Side-chain replacements in a minibinder against a LeuA regulatory domain

How does a small β-sheet cover a surface that is partly greasy and partly polar? This site offers helices bearing hydrophobic side chains among charged and amide groups, with a stretch of accessible backbone alongside. Burying the hydrocarbon is generally favourable, but any polar group that loses its water needs a new partner.

The target is the allosteric (dimerisation) domain-containing protein of the 2-isopropylmalate synthase LeuA type from a Gemmatimonadota bacterium. The binder has 64 residues and faces it with four strands. All structures and binding effects here are computed estimates that await experimental confirmation.

Target sequence: MNKNPQGSFAISVRLANEDRSIGAEREAAGTGEDSLEVPANTALGVIQQFLRAGREDGPSVVLRFLSARRLRHPQHDTVVVLVEAVVRGRQIPLTGAASVSDGVERTSILAMLQATNAFVASSLV

Starting binder: SEEEDENVVTVRSPAIAPDGERYVPVSSLRQPSDGEFIIEFRLYRVDEDEPVLAQRLRFRVRRR

Folding the sequences together gives this model.
């Protein structure tokens, strides 16, 4: 049941009303692959912290960053990210990719989100 | 658009059904400033406009 008039205002208010911040800060060396891997790995760490915060006996899923690569093509500039989910001792490989449009760091985070999005969502229901 | 951010990029995944009900996972990414990122997770039941879960995660990456 909606508590207020919906539409554009509801979207903005919902962001403010349900905004809980989990923060992390990391430093990167600024080399090529570090520029891909540190942002994505940091984002994954924040997600892992979020998943842990909802569990009394620890997380049911552990997500591990494996690597990121950039595939440069004149018409397609893509970051591919590899992640491993560990569930009850089983290792499940996850892969994501995103096209570079507004920066490599941002793109590596998007690729990581694509790799993990459904798995994170399944852990929350 | 009041969060001064037009550079929101969204990742939508195919629907999942972990408990028999179908959900669409949606993540968005904002970068309000250099090195600062905000991820928002939203989970929608299929055909619903209101998410059943919404969570914002914020982090920073500093370059040395």
């Amino acid at each position: 049941m909606n508590k207020n008039p919906q539409g554009s205002f509801a979207i903005s208010v919902r962001l403010a009303n349900e905004d809980r911040s989990i923060g992390a800060e990391r430093e990167a060396a600024g080399t090529g692959e570090d520029s891909l891997e540190v942002p994505a790995n940091t984002a994954l760490g924040v997600i892992q912290q979020f998943l842990r915060a909802g569990r009394e006996d620890g997380p049911s899923v552990v997500l591990r960053f494996l690597s990121a690569r950039r595939l440069r093509h004149p018409q397609h500039d893509t970051v591919v990210v590899l992640v491993e989910a560990v569930v009850r001792g089983r290792q499940i490989p996850l892969t994501g990719a995103a096209s570079v449009s507004d920066g490599v760091e941002r793109t590596s985070i998007l690729a990581m989100l694509q790799a993990t999005n459904a798995f994170v969502a399944s852990s929350l229901v | 658009s009041e969060e001064e951010d037009e550079n929101v990029v969204t990742v939508r995944s195919p629907a999942i059904a972990p408990d028999g009900e179908r959900y669409v996972p949606v993540s968005s990414l904002r970068q309000p400033s250099d090195g600062e990122f905000i991820i928002e997770f939203r989970l929608y039941r299929v055909d619903e406009d209101e998410p059943v879960l919404a969570q914002r995660l914020r982090f920073r990456v500093r370059r040395r």

Each trial makes replacements in the reference, meaning the best binder so far, and is judged against it.

1. Would ordering A54S+R62E give us a better binder than we have now? Prediction: no, a worse one. Both positions lie on strand 4. Binder Ala54 grazes target Glu18, while serine finds no steady partner. Binder Arg62 brushes target Glu25 to Ala28, whereas glutamate makes a backbone hydrogen bond with target Ser12. Binder Leu29, Phe41 and Leu57 each lose some packing, which may outweigh that bond. The start remains the reference.

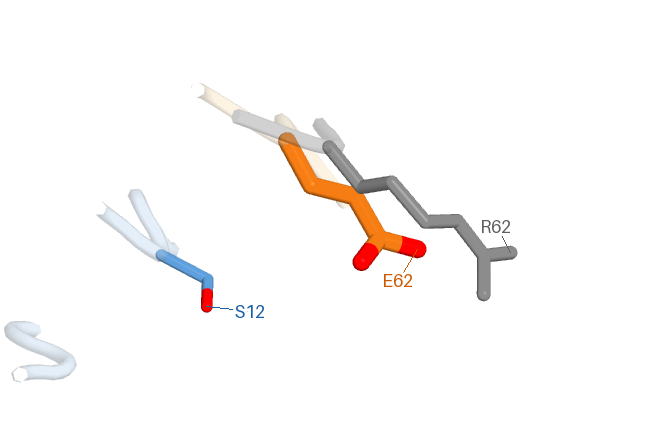
R62E beside target Ser12, with the old binder laid onto the new pose; in close-ups the old side chain is gray, the new one orange and target residues blue. Throughout, dashed lines are the polar contacts of just the one model drawn; the text counts only contacts that most of the models share.

2. What is the expected effect of R56T+L57F? Prediction: enhanced binding. On strand 4, binder Arg56 only skims the target, whereas Thr56 pairs its backbone with that of target Ile22. Binder Phe57 meets the same target residues as leucine did: Ile22, Val46, Ile47 and Phe50. Threonine's preference for strands or the ring's broader surface could help, but the two cannot be separated here. Both replacements enter the reference.

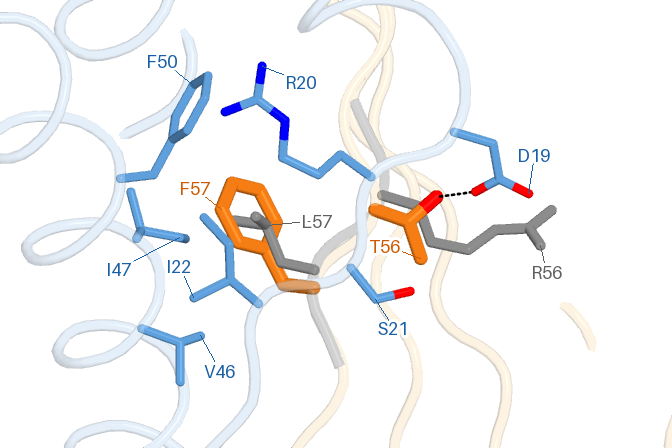
R56T+L57F with target Asp19 to Ile22, Val46, Ile47 and Phe50.

3. Is V9W+R60K a gain or a loss for binding? Prediction: seemingly a gain. On strand 1, binder Trp9 keeps valine's contact with target Leu110 and also reaches Arg106. On strand 4, binder Lys60 retains arginine's backbone bonds to target Ala24 and Arg26 and adds packing against Glu25. The extra coverage may explain the gain, though neither replacement can claim it alone. Both are carried forward.

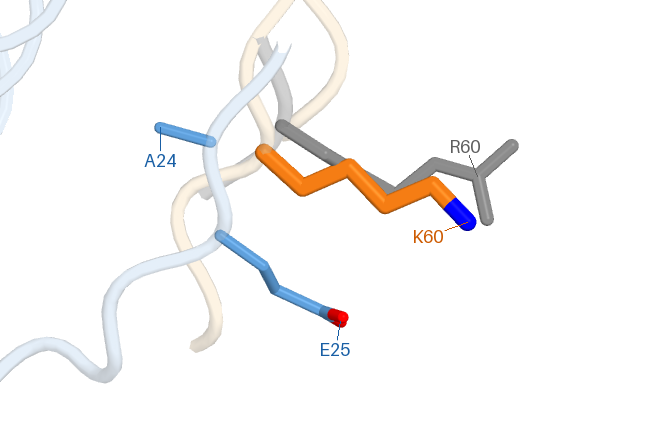
R60K beside target Ala24 and Glu25.

4. What's the verdict on L43A+V61I? Prediction: unfavourable, with far weaker binding. Binder Leu43, on strand 3, rests against target Ala121, a contact that alanine loses. The binder adopts a different pose, and its position 61 on strand 4 leaves target Val38 and Pro39 for Ile11, Glu105 and Arg106. Shortening the leucine plausibly removes a hydrophobic support. Neither replacement is kept.

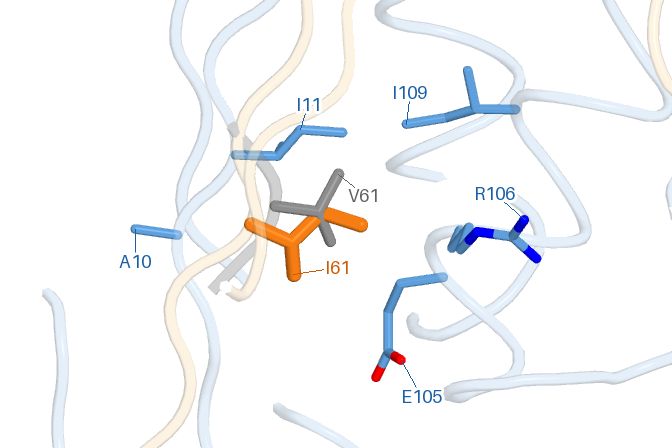
V61I with target Ile11, Glu105 and Arg106, the old binder laid onto the new pose.

5. How would you characterise the outcome of V61W+R64V? Prediction: impaired binding. Binder Trp61 keeps valine's target partners, Val38 and Pro39, and adds Ile11 and Glu105. The binder's last residue trades glancing contacts around target Glu27 for packing against Ser8. However, the pose shifts, binder Ile39 parts from target Ile109, and binder Arg58 loses its backbone bond to target Ala24. Making room for the indole may cost more than it returns. The reference stands.

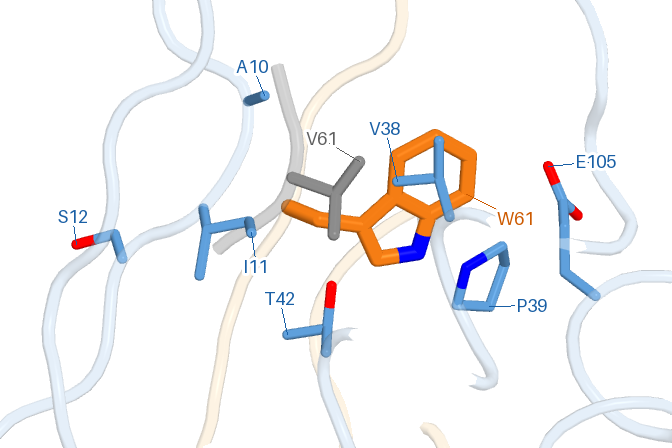
V61W among target Ile11, Val38, Pro39 and Glu105.

6. Would W9Y give us a better binder? Prediction: no, a roughly equivalent one. Like tryptophan, binder Tyr9 lies against target Arg106 and Leu110, and it also touches and hydrogen-bonds to target Asp102. That bond may do little more than replace bonds to water, and binder Phe41 meanwhile loses contact with target Asn117. The reference keeps Trp9.

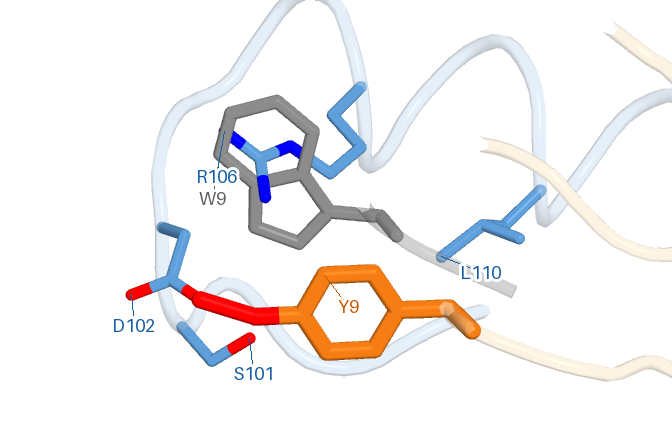
W9Y with target Ser101, Asp102, Arg106 and Leu110.

7. What should we expect from S13F+K60R? Prediction: greatly diminished binding. In the reference, binder Ser13 on strand 1 hydrogen-bonds to target Asn117, and binder Lys60 pairs with the target's backbone. The variant cannot be placed reliably, so there are no new contacts to read. Earlier designs accommodate Arg60, so suspicion falls on exchanging a small hydroxyl side chain for a bulky ring. Both replacements are dropped.

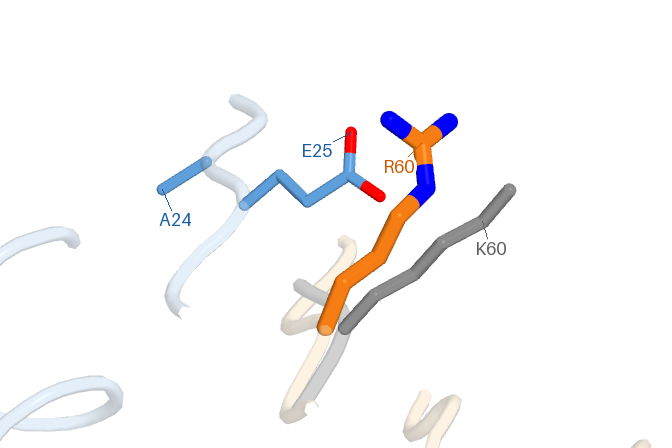
K60R near target Ala24 and Glu25, the variant laid onto the earlier design's pose.

8. In your view, is P25L a gain or a loss? Prediction: seemingly a gain. Binder Pro25, on strand 2, touches target Asn117 and Ala121. Leucine keeps both, extends to target Phe50 and Val120, and forms a backbone hydrogen bond to Asn117. The pose shifts, and binder Val11 and Ser13 now also pack against that asparagine. Leucine's longer hydrophobic reach and more strand-friendly backbone probably both help. This variant becomes the reference.

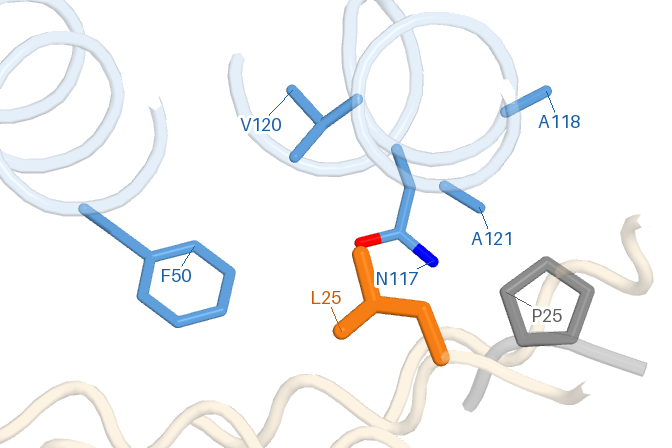
P25L among target Phe50, Asn117, Val120 and Ala121.

9. What's the verdict on W9V+T56R? Prediction: neutral, with binding about unchanged. Both replacements restore starting residues. Binder Val9 holds target Leu110 but lets go of Arg106, which gains a hydrogen bond to the backbone of binder Asn7. Binder position 56 merely skirts the loop around target Arg20 with either side chain. Neither Trp9 nor Thr56 appears essential in this binder, although the reference retains them.

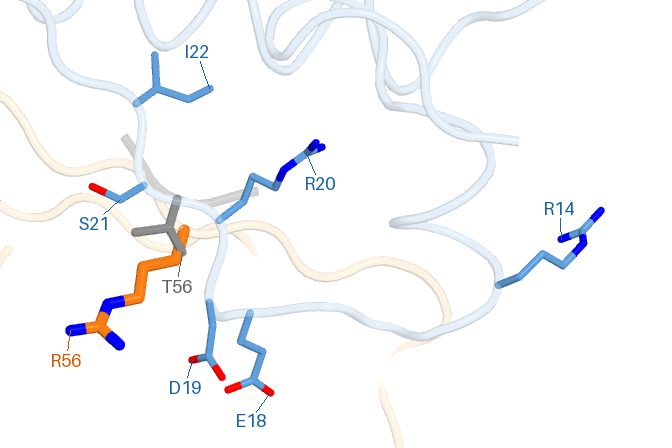
T56R near target Glu18, Arg20, Ser21 and Ile22.

10. How should we characterise L29D+F37Q? Prediction: severely impaired binding. Binder Leu29 on strand 2 covers target Ile109 and Leu110, while binder Phe37 on strand 3 covers target Glu105, Arg106 and Ile109. In the variant's different pose, the aspartate has no lasting contact and the glutamine hydrogen-bonds to target Arg106. Polar groups seem poor substitutes over this hydrophobic patch, though each one's share of the loss is unknown. The reference stands.

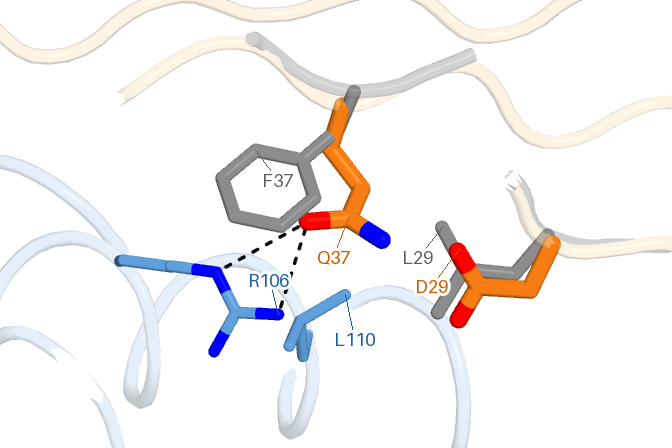
L29D+F37Q with target Arg106 and Leu110, the old binder laid onto the new pose.

11. Would ordering I39N get us a better binder? Prediction: no, a far worse one. Binder Ile39, on strand 3, sits against target Leu113. Asparagine still touches that leucine and adds a hydrogen bond to target Asn117, but the binder docks differently. The likely lesson is that a new hydrogen bond need not repay the cost of putting an amide against hydrocarbon. The reference keeps Ile39.

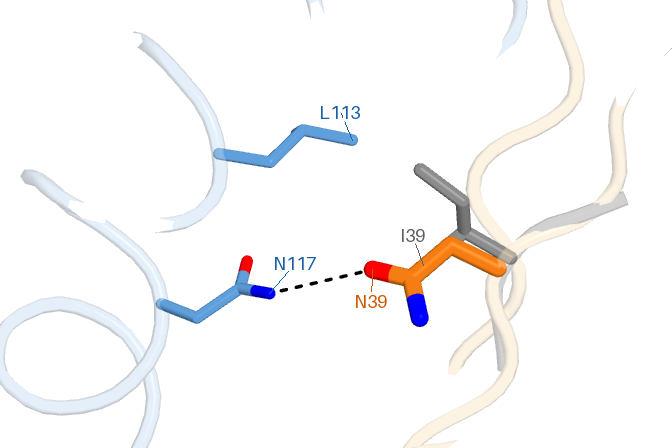
I39N with target Leu113 and Asn117, the old binder laid onto the new pose.

12. Briefly, what effect do we expect from R58K+R63M? Prediction: essentially none on binding. The pose shifts, and binder position 58 on strand 4 loses its backbone bond to target Ala24, only grazing Arg14 and Leu15. In the binder's tail, Met63 exchanges arginine's salt bridge with target Glu105 for packing against target Ser35, Val38 and Glu105. The new packing may offset the lost polar bonds. Neither replacement is adopted.

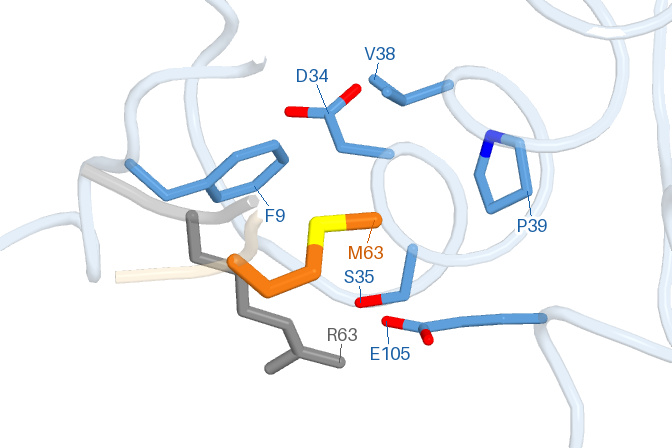
R63M with target Ser35, Val38 and Glu105, the old binder laid onto the new pose.

13. Would you call L25Y+Q55F a gain or a loss? Prediction: seemingly a large loss. Binder Tyr25 stays with target Asn117 and Ala121 but lacks leucine's contacts with Phe50 and Val120. On strand 4, binder position 55 also leaves target Phe50, meeting Leu15, Asn17, Val120 and Leu124 in a different pose. One or both rings may be too bulky for the previous arrangement. The reference is unchanged.

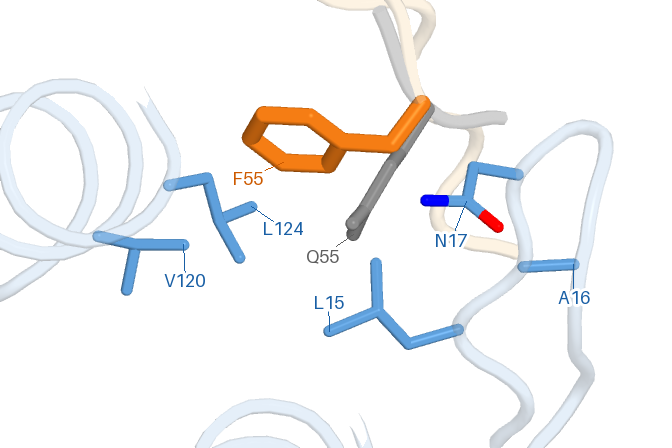
Q55F with target Leu15, Asn17, Val120 and Leu124, the old binder laid onto the new pose.

14. And the verdict on F57L+V61I? Prediction: neutral, with much the same binding. As the pose shifts, binder Leu57 keeps target Val46 and Phe50 and swaps Gln49 for Ile47. Binder Ile61 adds target Val38 and Thr42 to valine's contact with Pro39. These conservative replacements may each be tolerated, or may cancel. Either way, the result hints that L43A is the more damaging half of trial 4. The reference stays as it is.

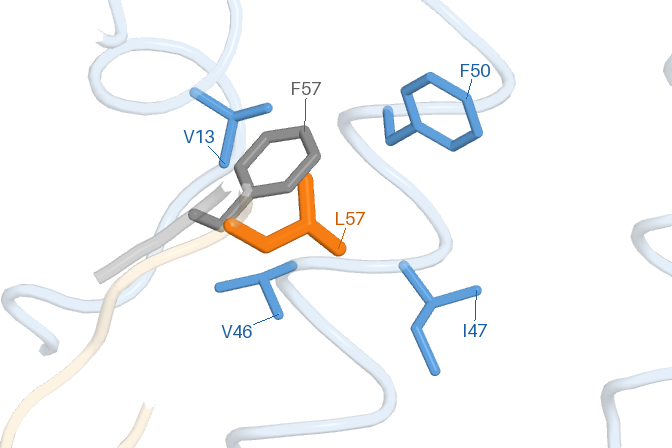
F57L with target Val46, Ile47 and Phe50, the old binder laid onto the new pose.

15. How would you describe the outcome of S13T+A15L? Prediction: strongly impaired binding. Binder Ser13 hydrogen-bonds to target Asn117 and the backbone of Ala118, whereas threonine makes neither bond and touches target Ala121. Further along strand 1, binder Leu15 keeps alanine's target partners, Ala121 and Val125. The pose shifts, and binder Val11 also loses target Asn117. Added bulk at either position may push the strand away from these polar partners. Neither replacement is kept.

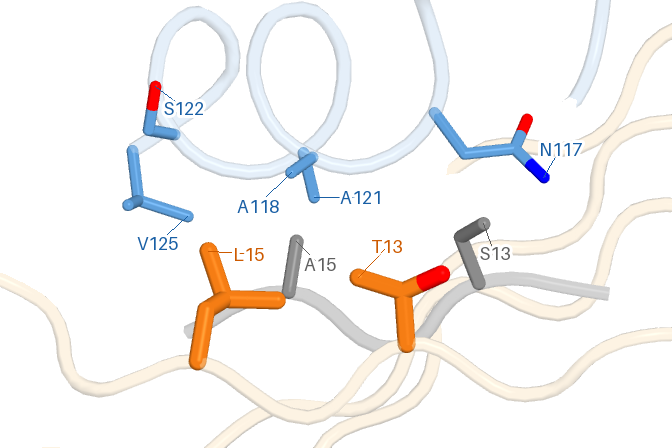
S13T+A15L with target Asn117, Ala118, Ala121 and Val125.

16. Would Y23V+Q55M give us a better binder than the reference? Prediction: no, a much worse one. Binder Tyr23, on strand 2, leans on target Val125, while valine makes no steady contact. The pose changes, and binder Met55 meets target Leu15, Ala121 and Leu124 instead of glutamine's partner, Phe50. Losing either original contact could be responsible, and the reference keeps both residues.

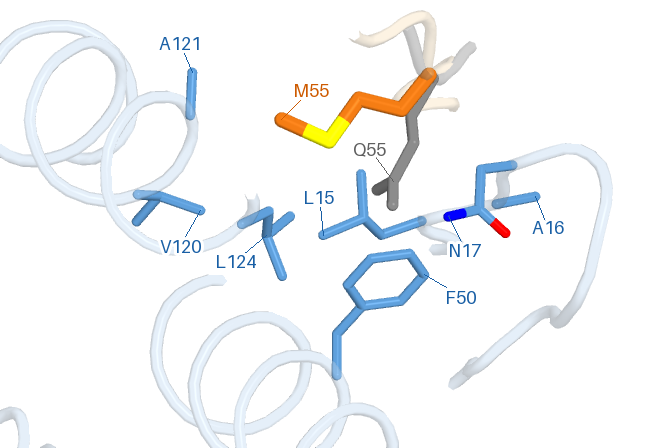
Q55M with target Leu15, Phe50, Ala121 and Leu124, the old binder laid onto the new pose.

The best design overall is that of trial 8. It carries V9W+P25L+R56T+L57F+R60K and is predicted to bind far better than the start.

Final binder: SEEEDENVWTVRSPAIAPDGERYVLVSSLRQPSDGEFIIEFRLYRVDEDEPVLAQTFRFKVRRR

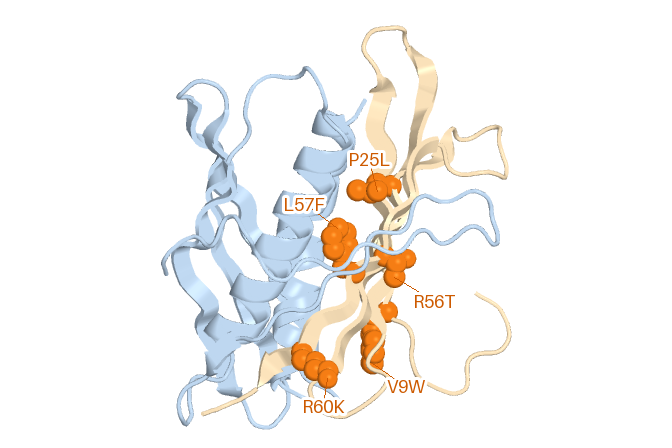
The whole final complex, with the target pale blue, the binder pale orange and the side chains that differ from the start as orange spheres.

So what does this target want from a binder? The predictions favour a hydrophobic sheet face across its helices. Binder Leu29, Phe37 and Ile39 cover target Ile109, Leu110 and Leu113, while binder Phe41, Phe57 and Phe59 gather around target Val46. Binder Tyr23 and Leu43 reach the end of the site at target Val125. Leucine at binder position 25, spanning target Phe50 and Val120, is the only replacement with a predicted gain on its own.

They also favour well-placed polar partners. Binder Ser13 and Ser27, with the backbones of Val11 and Leu25, hydrogen-bond to target Asn117, and strand 4 pairs with the target's backbone at Ala24. There appears to be latitude at binder position 9 (tryptophan, tyrosine or valine), 57 (phenylalanine or leucine) and 63 (arginine or methionine), though mostly on the evidence of paired replacements.

The predictions argue against a polar residue at binder position 39. Less certainly, because these replacements come in pairs, they argue against polar residues at 29 and 37, shorter side chains at 23 and 43, extra bulk at 13 and 15, large rings at 25 and 61, and hydrophobic substitutes for binder Gln55. A new contact seems worth having only if the rest of the sheet stays well seated.